# Side-chain replacements in a nanobody against a DUF2258 protein

Target, a DUF2258 domain-containing protein from unclassified Candidatus Hadarchaeia: MDITEFIGRSVNAPKFLGTLERQGWFVSYTILLAEKHVEDPEGKRIVVAVVLLGDYLWNIQTIRFEEVVYGAERTRRKKLENPPPEIAEKILEEIKHAFERAKELPDHIKKRLEEFKAQTATEAGSF

Starting nanobody: QVQLQESGGGLVQAGGSLRLSCAASGRTSSIREVGWFRKAPGKEREFVAAINLRGGITYYADSVKGRFAFSRDNAKNTVYLQMNSLKPEDTAVYYCVAVVLSDDYDDYFLGKRYWGQGTQVTVSS

Structure prediction before any mutation:
């Protein structure tokens, strides 16, 4: 299963991020970001970031893996093109679970959400 | 349901410090996160900083990291942004924003944002 299958998909952002938060992700509802910090079997620290676009569609824009690199003067992050498969698989399961929870709503909630979106559609278009 | 009032802006020389306040009133118990954005003339509004109140996790824009820091006073429902080593490019109107998550868990979950009216920060050379 490939994480690129989620890019461009729309979700209920608060529910998606809230589900990830309950699974131990660090979340910002202001910038629609979720980060998970993991360690591979060799002790390398990896950060996974999921970024949502906040244009009221709330679509998944970016999923990236980064290696934490410890320098003499500061800590840096480097894009990780090929994350360890066991880490990638666990991360993918958590994202999929959050996606499945946030992609569908009961009909009466969908109606309330549509009324809310209509009522707030002119709100400043930030996140 | 939530009202925000910023304060603490003003005129300061480069290298100086200011502390912004964002005081919340109304249904403050449902606020999950507080953030700051800024708007300079001729520029788009940009993210400055945010704090997730559940765990105290903070986020900063790269341009302010290491210079700006959150603190808070829960008794006053107030979040502070300490701004150190200020530069002329930090000149802007600063807005706080509160992100509220619904407490209705049965079948309803929405995020909503409340904005303050802004406080001017001017950094002179």

The target site comprised a strand and adjoining loop spanning F26 to L33, flanked by helical residues including P14, K15 and E21. Numbering is sequential along each chain. All structures, and all gains, losses and ties, are computational estimates rather than measurements.

## The CDR loops around target Y29

Benchmarked against the starting nanobody, the initial running best, a design with G to S at position 55, I to P at 57 and V to T at 99 ranked about equally for predicted binding. In CDR2, S55 gained a hydrogen bond to target E21, and P57 preserved the packing on target F26. In CDR3, T99 only grazed target Y29, where valine had packed. Gains and losses may have cancelled.

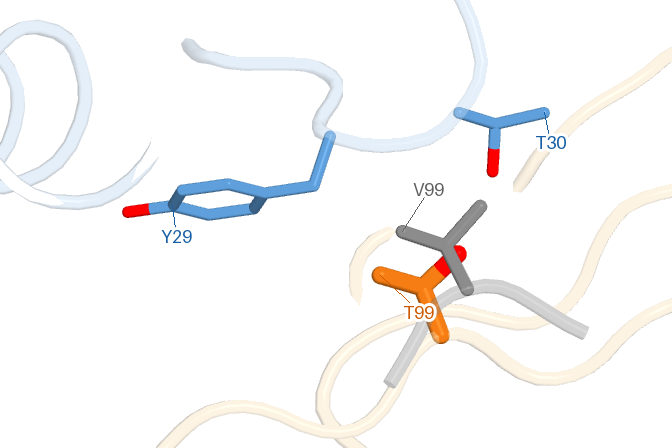
V to T at position 99 near target Y29 and T30, with the old side chain gray, the new one orange and target residues blue. Dashes in these pictures mark polar contacts in a single prediction; only those that persist from model to model count as bonds in the text.

Grafting L to Y at position 101 onto the running best greatly loosened its predicted grip. This CDR3 residue still lay against target Y29, but the binder shifted, suggesting that the larger ring fitted poorly there.

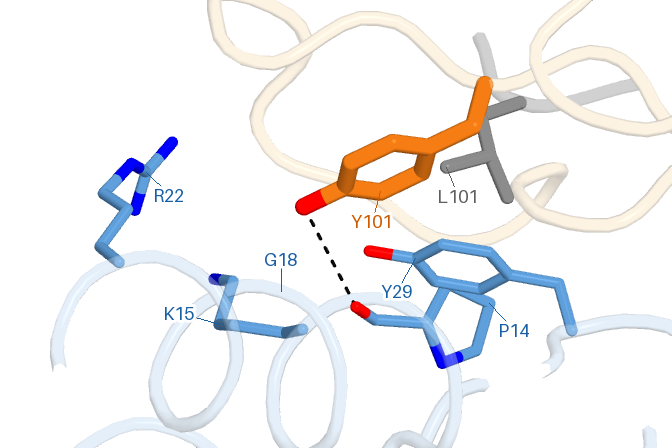
L to Y at position 101, with target P14, K15, G18, R22 and Y29.

Replacing F with V at position 109 appeared neutral for predicted binding. The smaller CDR3 side chain packed on target P14 instead of K15, so the original contact seemed dispensable.

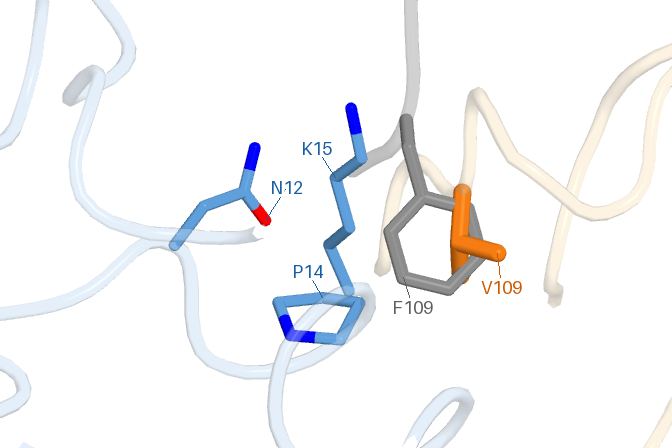
F to V at position 109, with target N12, P14 and K15.

Adding V to I at position 34, I to A at 57 and L to F at 101 was expected to weaken binding. I34 in CDR1 lost a faint contact with target T30, while A57 still met target F26. F101 reached target P14 as well as Y29, but the pose moved. This echoed the tyrosine result, although the replacements could not be separated.

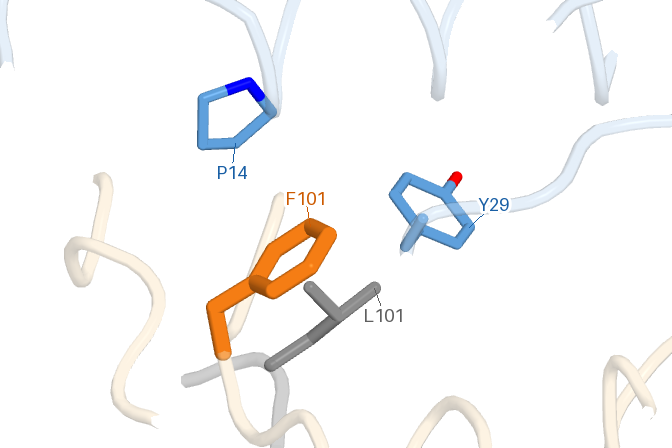
L to F at position 101, with target P14 and Y29.

The design with Y to D at position 59, V to I at 97 and L to G at 101 was predicted to be a far weaker binder than the running best. It had no reliable docked arrangement. Y59 in CDR2 had covered target V27, S28 and L33 and hydrogen-bonded to the V27 backbone, while V97 had merely brushed target T30. Removing both the ring and the leucine plausibly cost too much packing.

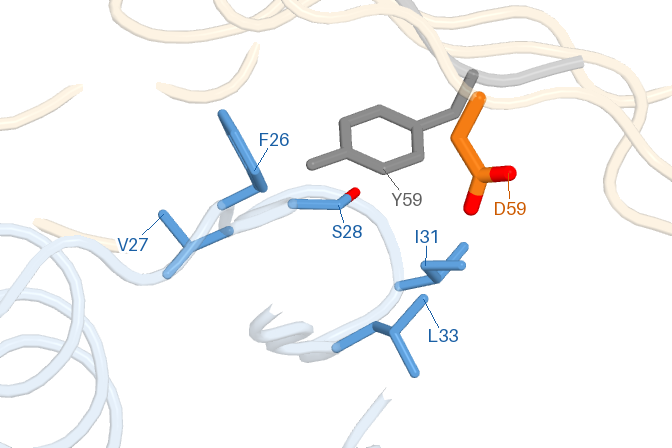
Y to D at position 59, with target F26, V27, S28, I31 and L33.

## Target E21 and the neighbouring strand

Against the running best, R to G at position 32 with F to L at 109 ranked about equally for predicted binding. R32 in CDR1 had formed a salt bridge with target E21 and leaned on target Y29. Neither new residue held a steady contact and the pose shifted, implying that the original side chains were not essential.

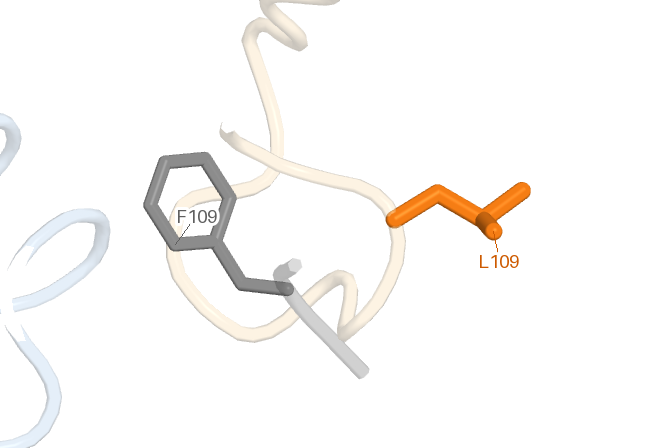
F to L at position 109, with the old binder overlaid on the new pose and no target residue near enough to draw.

Introducing N to R at position 52 sharply loosened the modelled grip. No dependable pose emerged. This CDR2 asparagine had hydrogen-bonded to target E21 and the V27 backbone. Arginine could in principle pair with glutamate, but was probably too long to reproduce that arrangement.

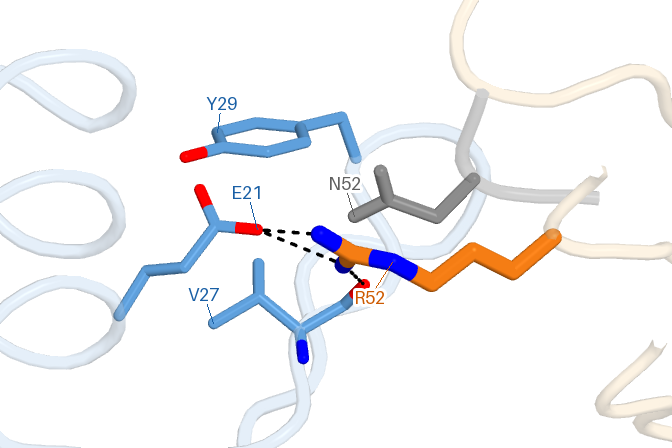
N to R at position 52, with target E21, V27 and Y29.

Combining G to E at position 35, Y to D at 59 and G to K at 111 appeared to hurt predicted binding severely. Placement on the target became uncertain. Besides losing the tyrosine, this design put long, charged side chains where glycines had skimmed target T30 and P14, respectively. Any of these could have been responsible.

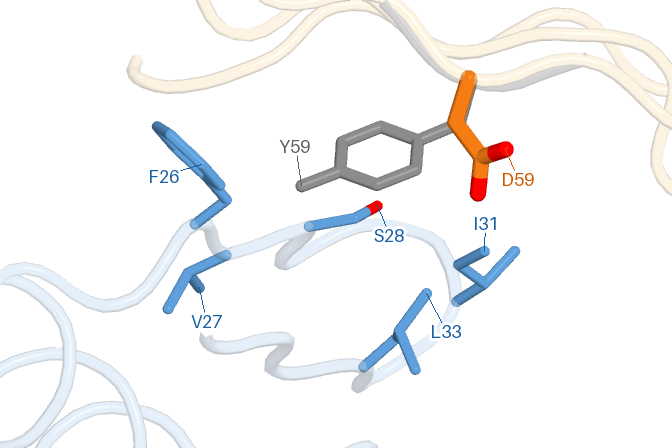
Y to D at position 59, overlaid on the earlier pose, with target F26, V27, S28, I31 and L33.

Adding R to K at position 54, Y to L at 59 and F to K at 109 was expected to make binding much weaker. The complex could not be modelled with confidence. K54 retained the charge with which R54 had paired with target E21, and position 109 had tolerated other replacements. Loss of the ring at 59 was therefore a plausible, though unisolated, cause.

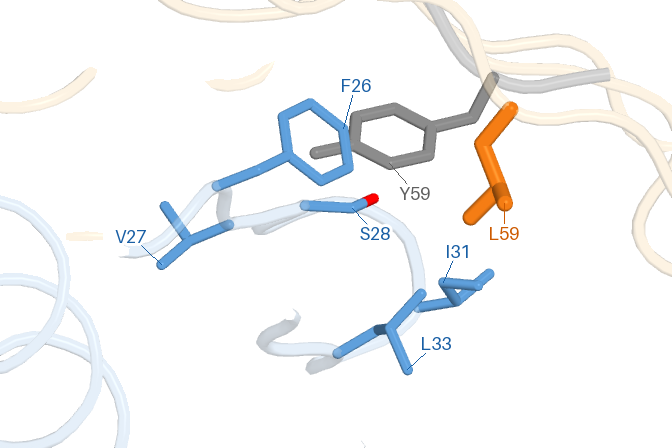
Y to L at position 59, with target F26, V27, S28, I31 and L33.

## CDR3 and the contacts along target S28 to L33

The design with K to P at position 112 was about level with the running best in predicted binding. Neither side chain engaged the target steadily. Binder Y108 newly packed on target P14, without evident benefit.

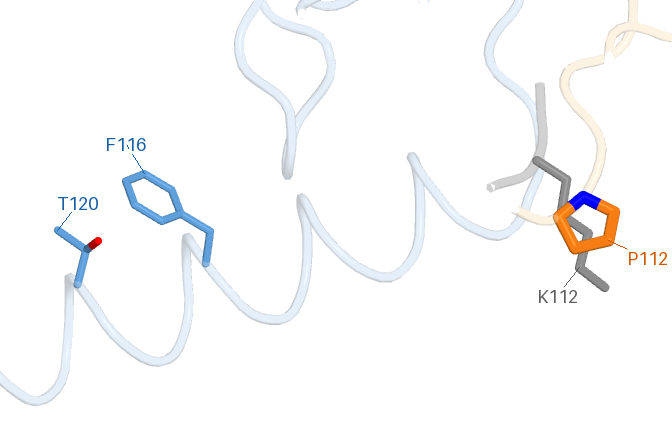
K to P at position 112, with target F116 and T120.

Compared with the running best, Y to I at position 59 ranked lower for predicted binding. Isoleucine made only glancing contact with target S28, I31 and L33 and could not form the hydrogen bond to target V27. Hydrophobicity alone seemed insufficient on this strand.

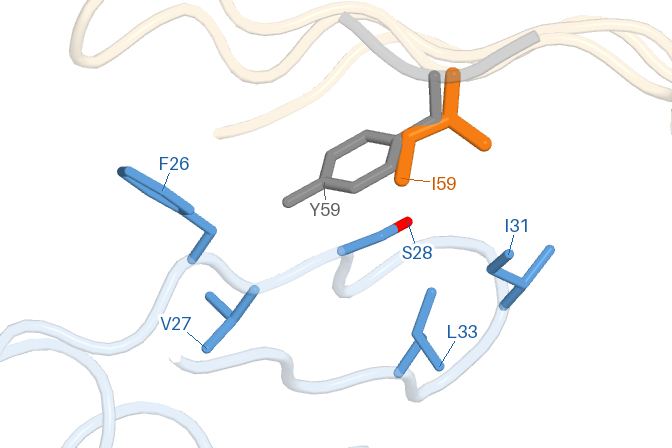
Y to I at position 59, with target F26, V27, S28, I31 and L33.

Grafting on E to L at position 33 and D to W at 107 greatly loosened the predicted grip. No convincing pose remained. E33 in CDR1 had hydrogen-bonded to target S28 and T30 and to the backbone of Y29 and T30, which a leucine side chain cannot do. D107 had made no steady contact, though tryptophan's bulk could also have interfered.

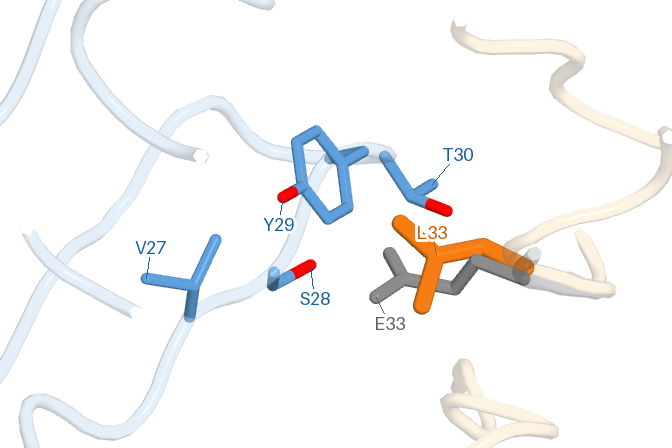
E to L at position 33, overlaid on the earlier pose, with target V27, S28, Y29 and T30.

Pairing G to P at position 35 with F to I at 109 appeared neutral for predicted binding. P35 packed on target T30, which glycine had only grazed, and I109 brushed target P14. The pose shifted, and binder E33 and V99 stopped packing on target Y29, as did binder A50 on T30. The new contact may simply have offset these losses.

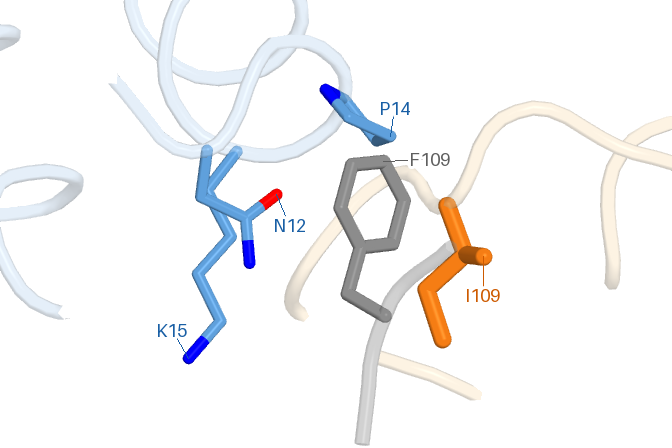
F to I at position 109, with target N12, P14 and K15.

Replacing Y with H at position 59 was expected to weaken binding. Histidine packed on target S28, I31 and L33 in a shifted pose, but lost both the packing and the hydrogen bond at target V27. Its smaller, more polar ring probably covered the strand less well.

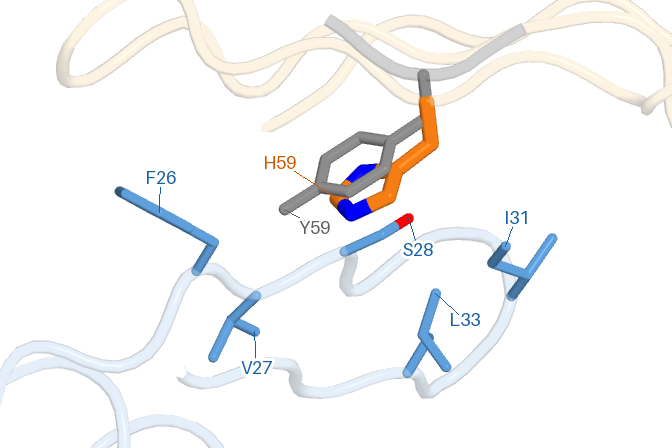
Y to H at position 59, with target F26, V27, S28, I31 and L33.

## CDR2 near target F26 and CDR3 near target P14

The design with G to S at position 55 alone was a stronger predicted binder and became the running best. Serine made no steady target contact here, but binder Y59 gained a hydrogen bond to the target F26 backbone. Serine may have acted indirectly by restricting CDR2, an advantage not seen when it accompanied P57 and T99.

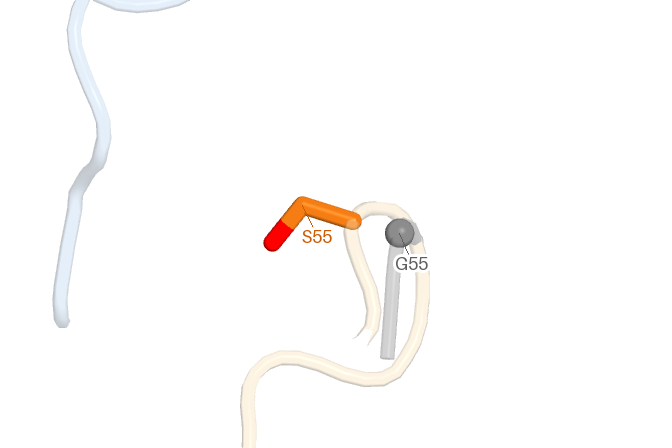
G to S at position 55, with no target residue near enough to draw.

Benchmarked against this S55 design, Y to W at position 59 with K to P at 112 ranked higher for predicted binding, and both were carried forward. Tryptophan gave up the backbone hydrogen bonds but extended the packing from target V27, S28 and L33 to F26 and E35. P112 stayed off the target, and binder Y108 again settled on target P14. Because P112 alone had been neutral earlier, the broader ring was the likelier source of the gain.

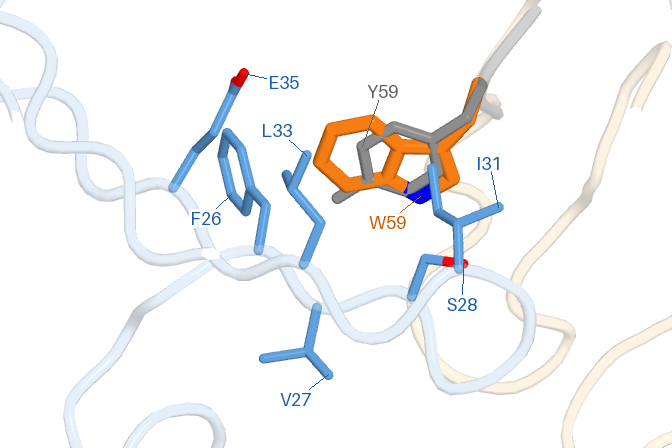
Y to W at position 59, with target F26, V27, S28, I31, L33 and E35.

Grafting S to G at position 102, F to Y at 109 and L to F at 110 onto the running best improved its predicted grip, and all were kept. Position 102 remained without steady contact, and 109 still only brushed target P14. F110 retained leucine's packing on target P14, Y29 and W58 and also reached L32, perhaps filling this hydrophobic patch better. Binder D107 gained a salt bridge with target R101. No replacement could be credited individually.

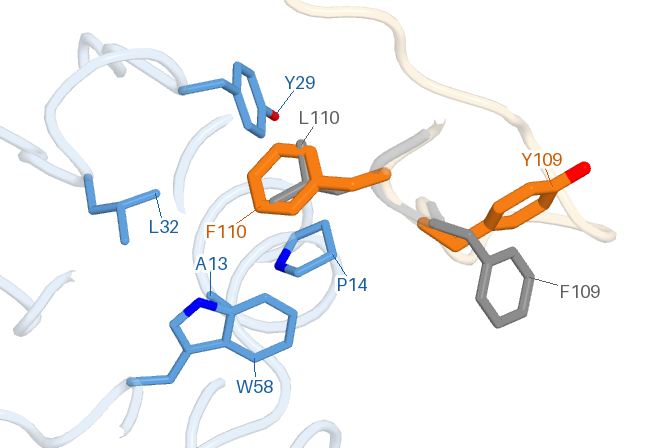
L to F at position 110 and F to Y at 109, with target A13, P14, Y29, L32 and W58.

## The assembled interface

This last design was the best overall, with a confidently modelled interface and far better predicted binding than the start. It carried S55, W59, G102, Y109, F110 and P112.

Final nanobody: QVQLQESGGGLVQAGGSLRLSCAASGRTSSIREVGWFRKAPGKEREFVAAINLRSGITWYADSVKGRFAFSRDNAKNTVYLQMNSLKPEDTAVYYCVAVVLGDDYDDYYFGPRYWGQGTQVTVSS

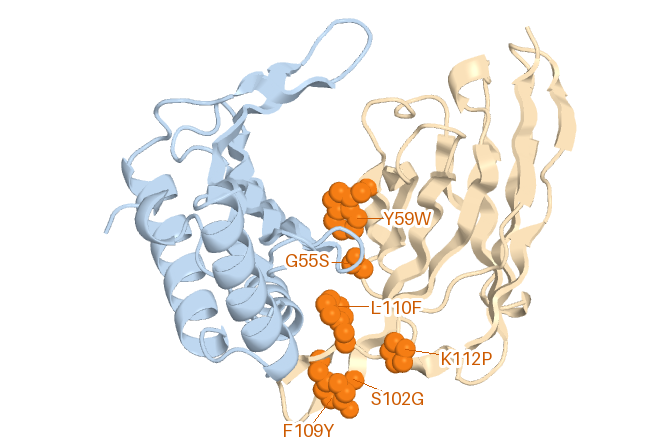
The final complex, with the target pale blue, the binder pale orange and side chains differing from the start as orange spheres.

The predictions favored a large aromatic residue at binder position 59, lying across the target's F26 to L33 stretch. They also favored retaining the polar partners of that region: binder E33 against target S28 to T30, and the compact N52 against target E21 and V27. Binder R113 bonded to the target's Y29 and T30 backbone in both the starting and final models, but was never varied.

Around target Y29 and P14, the preferred CDR3 combined leucine at 101 with aromatic residues at 108 and 110, while its D107 paired with target K15 and R101. Serine was favored over glycine at binder position 55, and position 109 accepted several hydrophobic side chains. The predictions argued against smaller residues at 59, arginine at 52 and aromatic rings at 101 and, less directly, against a nonpolar residue at 33.